# Reading a minibinder interface on ribosomal protein uL5

A phenylalanine on a helical turn marks one edge of this site on large ribosomal subunit protein uL5, offering an aromatic ring for a binder to gather around. Beside it lies a face of beta strands bordered by loops. Our binder is a helical miniprotein of 66 residues.

Target sequence: MTDTTVEAPATPRLKVKYNEQIIPELEKEFKYSNPMQVARVQKVVVSMGVGAAARDSKLIEGAVKDLTLITGQKPKITKAKKSVAQFHLREGQAIGAYVTLRGDRMWEFLDRLLTLALPRIRDFRGINGHQFDGQGNYNFGLTEQSMFHEIDPDSIDHVRGMDITVVTSTKDDKEAYALLKHLGFPFKEN

Starting binder sequence: DPPFSEEDRDFYFRGTIALEAGSPDITLFFAKRIKNPKALELFYEYIKDDLSEEFRQFWLEEIASR

Folding the sequences together gives this model.
């Protein structure tokens, strides 16, 4: 239910930009016959592993807390399917967590990522433009959770990074690259 | 037997999370960073039942190239 005396709740500004500016730009760039052919962002997955310190259960709790603060959504915990003695890993042991973002939460997260988090990286020169998987999906990592304002730097127990995976509707990496570039992803120059 | 490096373990875990959160194709992105061939074989054994036959062949070629 919306308040009729106030304009509708703000649509995420990046979603507005996509619908009003980016769709026409990509349609022209790729010479599509209609806008339904333009690549879309389908979901964003934010994931944290507990990697080298998997034996400390407090690390998975911290990752879940950080992901919840960053995304506003409760993460799903990934557990090992098999024991691997060489990694000191037992079946059922928590190894990481992830959040899948869709819709308005996805757009709001992307906007914060691109405009607030990435610029806070020390000596930031762009993200690697070659980390597409051949199926129109993009992945890159952040090394510290403190890039996000939601994280209180005075309360950080462990510095932990995350992987951010952008899943698109296209299987063509060139179309996906163009989509993300128009959205404002700061790819490194050639 | 020396233990696997912490870097290889880290990529093993990140690949496993990516598999559960995304498509199997994304897991190759992390697996290619695993340097120890035995660790890579263990990762393949962990995920092989979730891969199509085409991707199993690609993985076996990747392992053999090491």
């Amino acid at each position: 239910m919306t308040d009729t005396t106030v304009e509708a709740p703000a649509t995420p500004r990046l979603k507005v930009k996509y619908n009003e500016q980016i769709i026409p730009e990509l349609e022209k760039e790729f010479k599509y016959s209609n806008p339904m052919q333009v690549a879309r962002v389908q979901k964003v997955v934010v994931s944290m592993g507990v990697g080298a310190a998997a034996r400390d259960s407090k690390l998975i709790e911290g990752a879940v807390k950080d992901l919840t603060l960053i995304t506003g959504q409760k993460p799903k915990i990934t557990k090992a399917k098999k024991s691997v003695a060489q990694f000191h890993l037992r079946e059922g042991q928590a190894i990481g967590a992830y959040v899948t973002l869709r819709g308005d939460r996805m757009w709001e997260f992307l906007d914060r990522l691109l405009t607030l988090a990435l610029p806070r990286i020390r000596d930031f020169r762009g993200i690697n433009g070659h980390q597409f998987d051949g199926q129109g999906n993009y992945n890159f990592g952040l090394t510290e959770q403190s890039m996000f304002h939601e994280i209180d730097p005075d309360s950080i127990d462990h510095v932990r990074g995350m992987d951010i995976t952008v899943v698109t509707s296209t299987k063509d990496d060139k179309e996906a690259y163009a989509l993300l570039k128009h959205l404002g992803f700061p790819f490194k120059e050639n | 037997d020396p233990p696997f490096s912490e870097e290889d373990r880290d990529f093993y875990f990140r690949g496993t999370i990516a598999l559960e959160a995304g498509s199997p194709d994304i897991t190759l992105f992390f697996a290619k960073r695993i340097k120890n061939p035995k660790a890579l074989e263990l990762f393949y054994e962990y995920i092989k039942d979730d891969l199509s036959e085409e991707f199993r062949q690609f993985w076996l070629e990747e392992i053999a190239s090491r």

That phenylalanine is the target's F87, and the binder's F4, R9 and Y12 all meet it. Binder helix 1 continues across the strands, helix 2 lies near target D133 and N139, and helix 3 reaches target K81 and K82.

Every structure and binding effect described here comes from computation, not from experiment. Each round makes one or two substitutions in the working design, the best binder so far, and is judged against it.

## The strands and their bordering loops

Round 1. What happens when two acidic residues of helix 1 turn hydrophobic, through D8F and E20L?

Result: The variant performs about the same in silico, so the start remains the working design. F8 rests against target F87, which D8 only grazed. L20 gives up the glutamate's hydrogen bond to target T78, but still touches that residue and makes a backbone hydrogen bond to target Y98. A gain may offset a loss, or both may matter little.

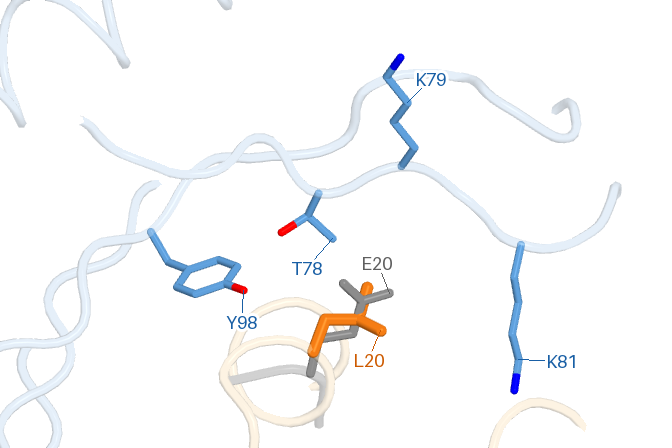
E20L is shown with the old side chain in gray, the new one in orange, and target T78, K79, K81 and Y98 in blue. The close-ups each come from a single predicted structure, whose polar contacts are dashed; the text counts only contacts that most of the models share.

Round 2. How does the binder fare with I26M in helix 2 and Y46I in helix 3?

Result: It outperforms the start by a wide margin in silico, and both substitutions are carried forward. The flexible M26 keeps the isoleucine's contacts with target D133 and T165 while trading N137 for N139. I46 stays against target K82 but loses the tyrosine's contact with K81, including a hydrogen bond to its backbone. Elsewhere, binder Y12 reaches target L89 and binder L42 reaches target V84. Perhaps a smaller residue at 46 lets the helices settle differently, though this round cannot divide the credit.

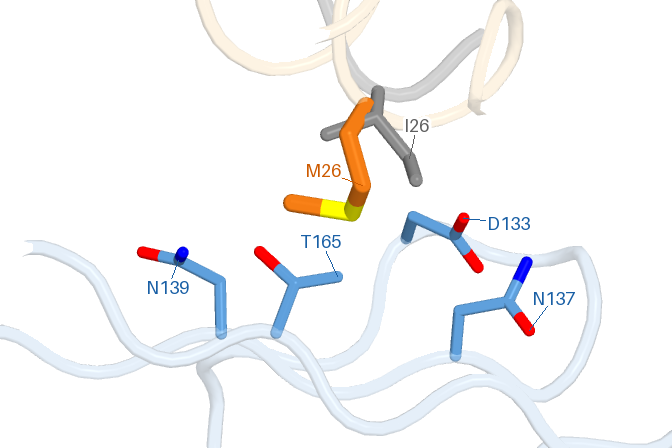
I26M is shown among target D133, N137, N139 and T165.

Round 3. What does a longer side chain do in helix 1, with A18M alone?

Result: This variant outperforms the working design in silico and takes its place. The alanine had no lasting contact with the target, whereas M18 reaches V45 and T165 on the strands. Here the gain belongs to a single substitution, probably because methionine covers nonpolar surface that a methyl group cannot reach.

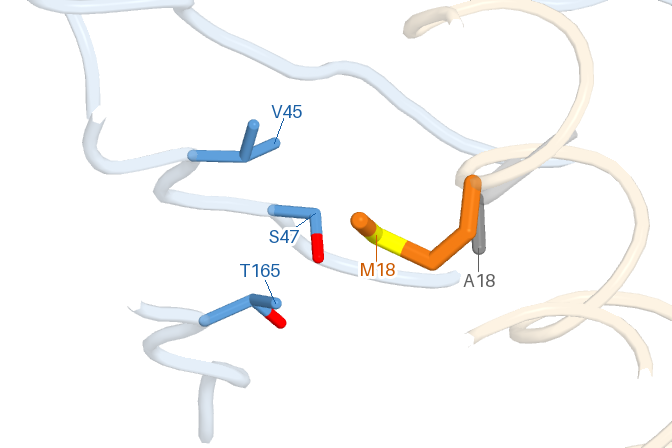
A18M appears beside target V45, S47 and T165.

## Around the target's F87 and I95

Round 4. Suppose two aromatic rings become aliphatic, with F13V in helix 1 and F30L in helix 2. What follows?

Result: The pair underperforms badly in silico and is dropped. V13 keeps target I95 and picks up G49, but no longer reaches L89. L30 loses the phenylalanine's contact with target N139 and finds no steady replacement. The backbone hydrogen bond between binder F4 and target Q86 also disappears. Either smaller side chain could be leaving the interface underfilled.

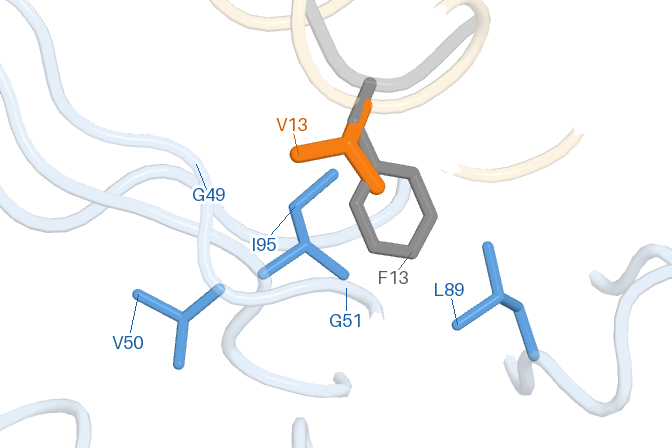
F13V is drawn with target G49, V50, G51, L89 and I95.

Round 5. What if two charged residues of helix 1 become branched hydrophobic ones, through R9V and E20I?

Result: In silico the variant underperforms by a large margin, and neither substitution is kept. V9 touches target A52 and F87, but its side chain cannot donate the hydrogen bonds that arginine made to their backbones. I20 remains against target T78 and Y98 while losing the hydrogen bond to T78 and a salt bridge to K76. These polar losses plausibly outweigh any relief from removing a positive charge near target R55.

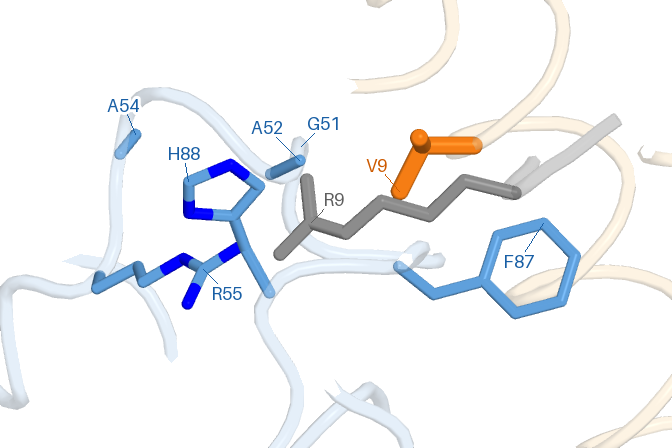
R9V is seen near target G51, A52, R55 and F87.

Round 6. How do P3Y and F4H, both in the binder's opening loop, affect the design?

Result: Together they underperform in silico, so the working design stands. Y3 leans on target Q86, which the proline only brushed. H4, however, lies against target H88, giving up the phenylalanine's contacts with Q86 and F87 and its backbone hydrogen bond to Q86. The salt bridge from binder E20 to target K76 goes too. A more polar ring, or the loss of proline's stiffness, may seat this loop less well.

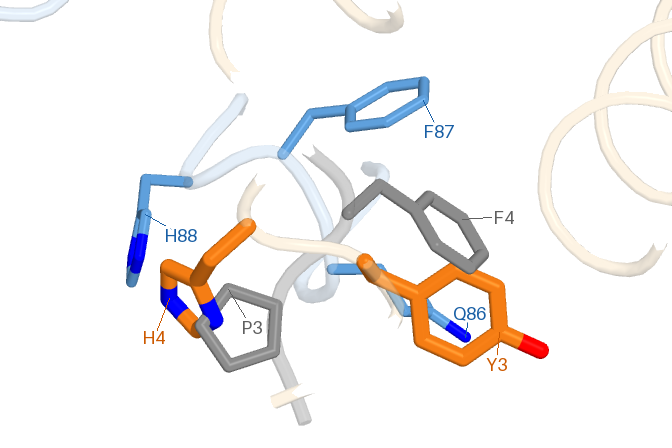
P3Y and F4H are shown with target Q86, F87 and H88.

## Helices 1 and 2 across the strands

Round 7. What comes of a bulky ring and a charge reversal in helix 2, M26W with R33D?

Result: The design underperforms heavily in silico and is set aside. W26 keeps target T165 and reaches V45 and V167, but abandons the methionine's contacts with D133, N137 and N139. Binder M18 loses target V45, which suggests that the tryptophan crowds it out. Position 33 hardly meets target Q131 in either form, although its reversed charge could still contribute.

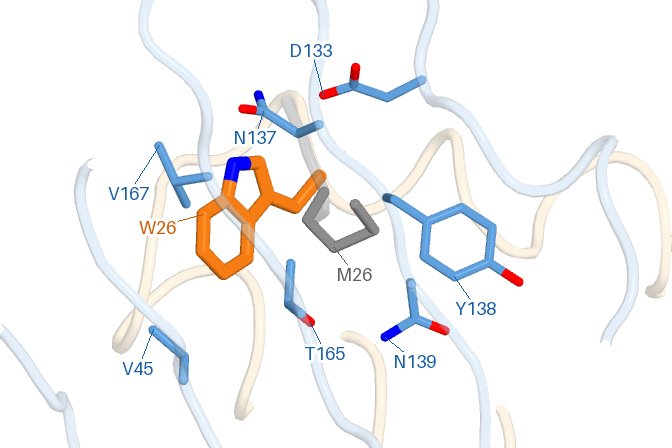
M26W appears among target V45, D133, N137, N139, T165 and V167.

Round 8. Where do F13I in helix 1 and D25G in helix 2 leave us?

Result: The combination outperforms the working design in silico, and both substitutions are adopted. I13 holds target I95 and lets go of L89. G25 has little contact with the target, but it removes a carboxylate that sat close to target D133, and the neighboring binder M26 gains a backbone hydrogen bond to that aspartate. Relief of charge repulsion is a reasonable explanation, though neither substitution is tested alone. Notice that I13 and V13 both lose L89, so that loss by itself is unlikely to explain round 4.

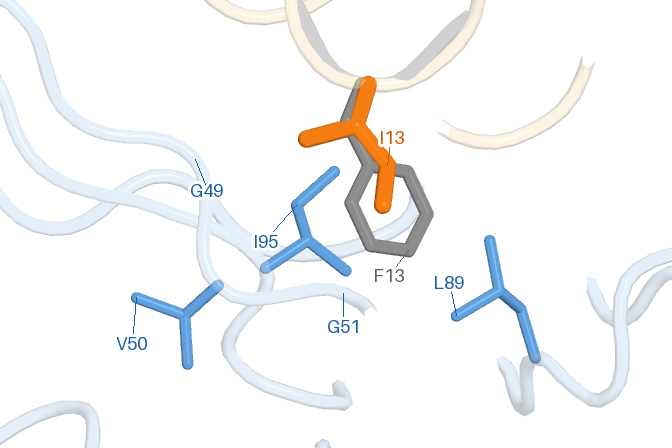
F13I is drawn beside target G49, V50, G51, L89 and I95.

Round 9. What do two conservative substitutions in helix 1, R9K and T16S, bring?

Result: They make no clear difference in silico and are not retained. Like arginine, K9 hydrogen-bonds to the backbone of target F87, and it adds a bond to the G51 backbone while exchanging contact with A52 for G51 and L89. S16, lacking threonine's methyl group, largely withdraws from target I95. Lysine seems able to stand in as a long hydrogen-bond donor.

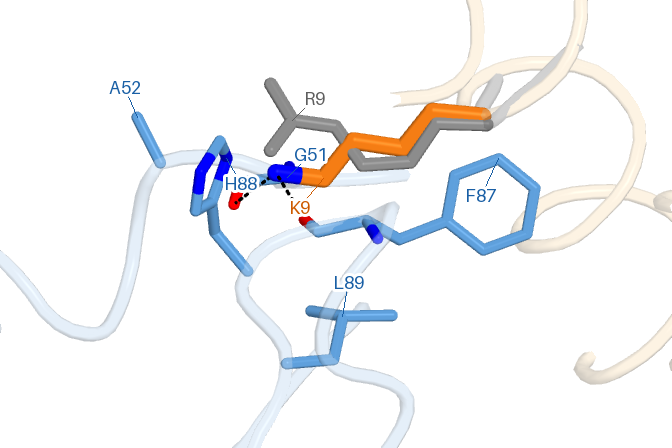
R9K is shown with target G51, A52, F87, H88 and L89.

Round 10. And if R9K comes with M26I, restoring the starting residue in helix 2?

Result: The variant runs level with the working design in silico, and R9 and M26 stay. K9 behaves as before. I26 preserves the backbone hydrogen bond to target D133 and the contacts with N137, N139 and T165, missing only Y138. This hints that Y46I mattered more in round 2, but the surrounding binder has changed since, and R9K accompanies the reversal.

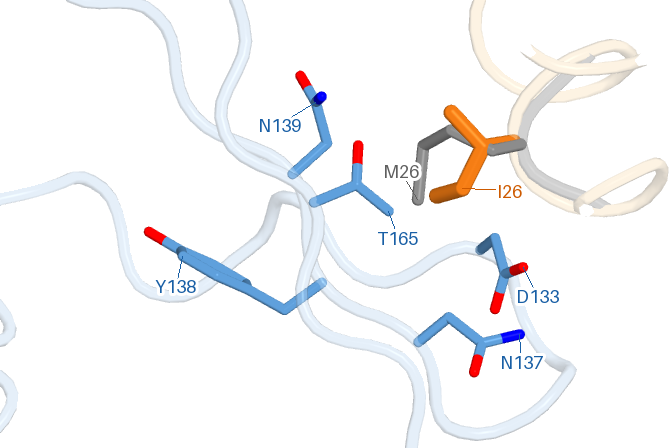
M26I is seen among target D133, N137, Y138, N139 and T165.

## The middle of helix 1 and the edge at helix 4

Round 11. What is the effect of I17V in helix 1 together with F55T in helix 4?

Result: This pair greatly underperforms in silico and is discarded. V17 touches the same target residues as isoleucine, T78, G96 and Y98, with one carbon fewer. T55 scarcely reaches target Q135, where the phenylalanine rested. Backbone hydrogen bonds from binder P2, A21 and M26 to target Q86, K43 and D133, respectively, also vanish. Looser packing at 17 or a disturbed helix 4 might shift the whole binder, and we cannot tell which.

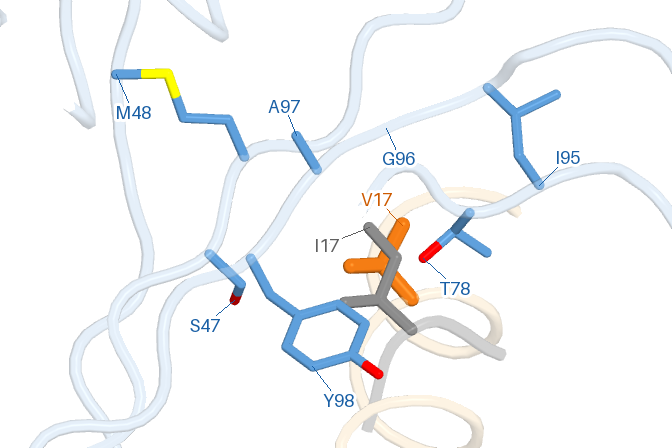
I17V appears with target S47, M48, T78, I95, G96 and Y98.

Round 12. How does another ring in helix 4 respond to replacement, with F58S alone?

Result: Performance in silico is essentially unchanged, and the working design keeps F58. The phenylalanine only skimmed target Q135, and serine makes no stable contact, so this position appears to contribute little to the interface.

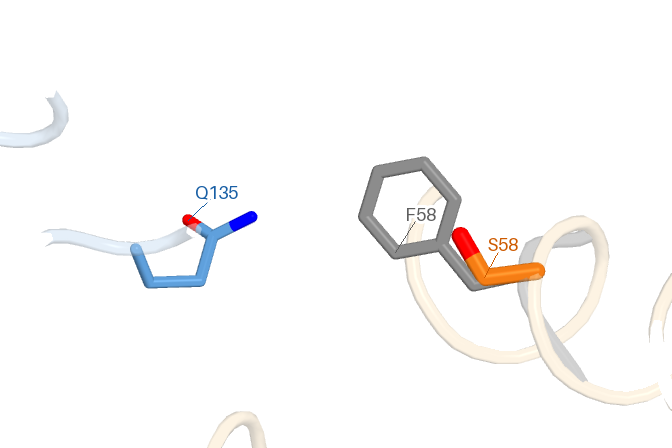
F58S is drawn near target Q135.

## From the target's F87 to its Y98

Round 13. What happens when R9K is paired with T16N in helix 1?

Result: The two designs are about even in silico, so nothing is carried forward. K9 again bonds to the backbones of target G51 and F87, while N16, like serine, makes only glancing contact with I95. Binder P2 and F4 lose their backbone hydrogen bonds to target Q86, which suggests that those bonds are dispensable here.

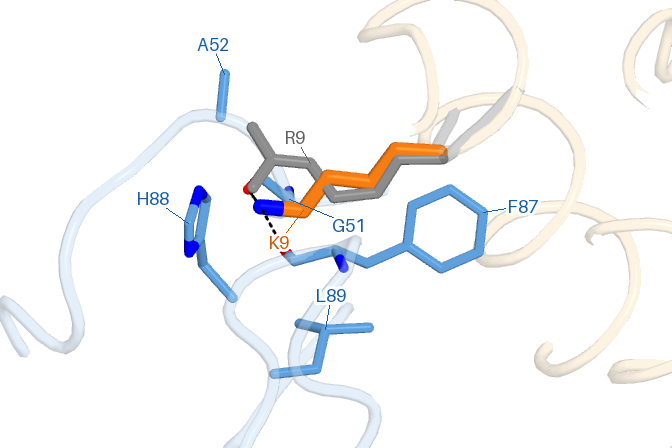
R9K is pictured beside target G51, A52, F87, H88 and L89.

Round 14. What about adding a hydroxyl in the opening loop and shortening an acid in helix 1, with F4Y and E20D?

Result: The variant roughly matches the working design in silico and does not replace it. Y4 loses the backbone hydrogen bond to target Q86 but, unlike histidine, stays against both Q86 and F87. D20 still hydrogen-bonds to target T78 and touches Y98, adding a backbone bond there. Each new residue seems to preserve the main job of the old.

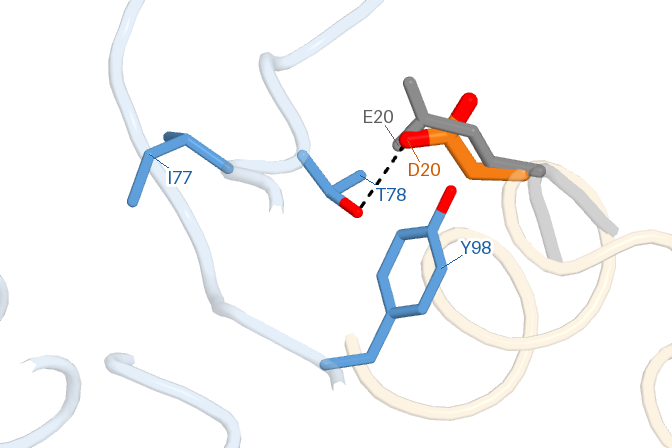
E20D is shown with target I77, T78 and Y98.

Round 15. How does helix 1 fare when E20D is joined by the aromatic substitution R9Y?

Result: It neither outperforms nor underperforms in silico, leaving the working design as it is. Y9 lies against target G51, A52, F87 and L89, and hydrogen-bonds to the backbone of V50 in place of F87. D20 repeats its contacts from round 14. Positive charge therefore looks optional at position 9: what arginine, lysine and tyrosine share, and valine lacks, is reach and a side-chain donor.

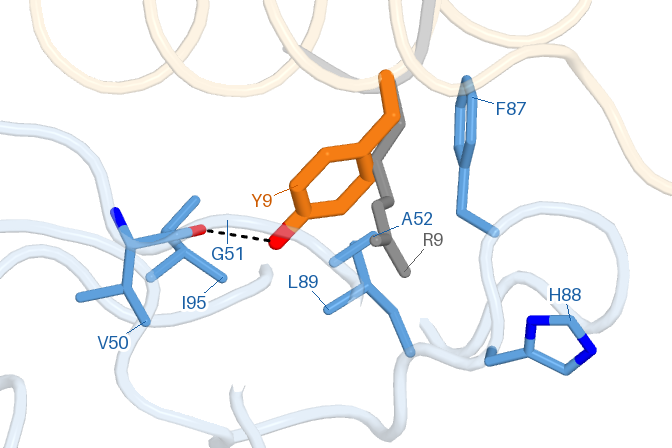
R9Y appears among target V50, G51, A52, F87 and L89.

## The whole interface

The best design overall comes from round 8. It carries F13I, A18M, D25G, I26M and Y46I, far outperforms the start in silico, and has a confidently predicted interface.

Final binder sequence: DPPFSEEDRDFYIRGTIMLEAGSPGMTLFFAKRIKNPKALELFYEIIKDDLSEEFRQFWLEEIASR

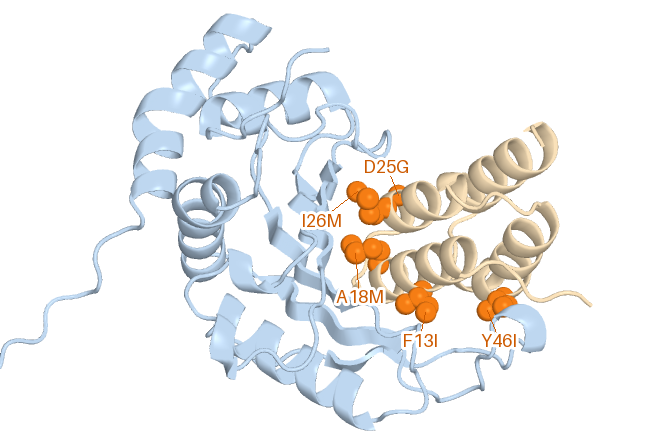
The final complex shows the target in pale blue and the binder in pale orange, with side chains that differ from the start as orange spheres.

So what does this target want? The predictions favor hydrophobic cover for its strands: binder I13 on target I95, I17 on T78, G96 and Y98, and methionine or isoleucine at 26 near D133 and T165. The clearest evidence supports binder M18 over target V45 and T165.

Around target F87, they favor phenylalanine or tyrosine at binder position 4 and a long hydrogen-bond donor at 9. The preferred design also has isoleucine at 46 and no acid at 25, and it retains salt bridges from binder R14 and D50 to target D163 and K81, which no round tests. Positions 16, 20 and 58 allow some variation.

The predictions argue against valine at 9, histidine at 4, tryptophan at 26, valine at 13 or 17, and removing the rings at 30 or 55. Each of those warnings rests on a paired substitution, so the partner may share or carry the blame.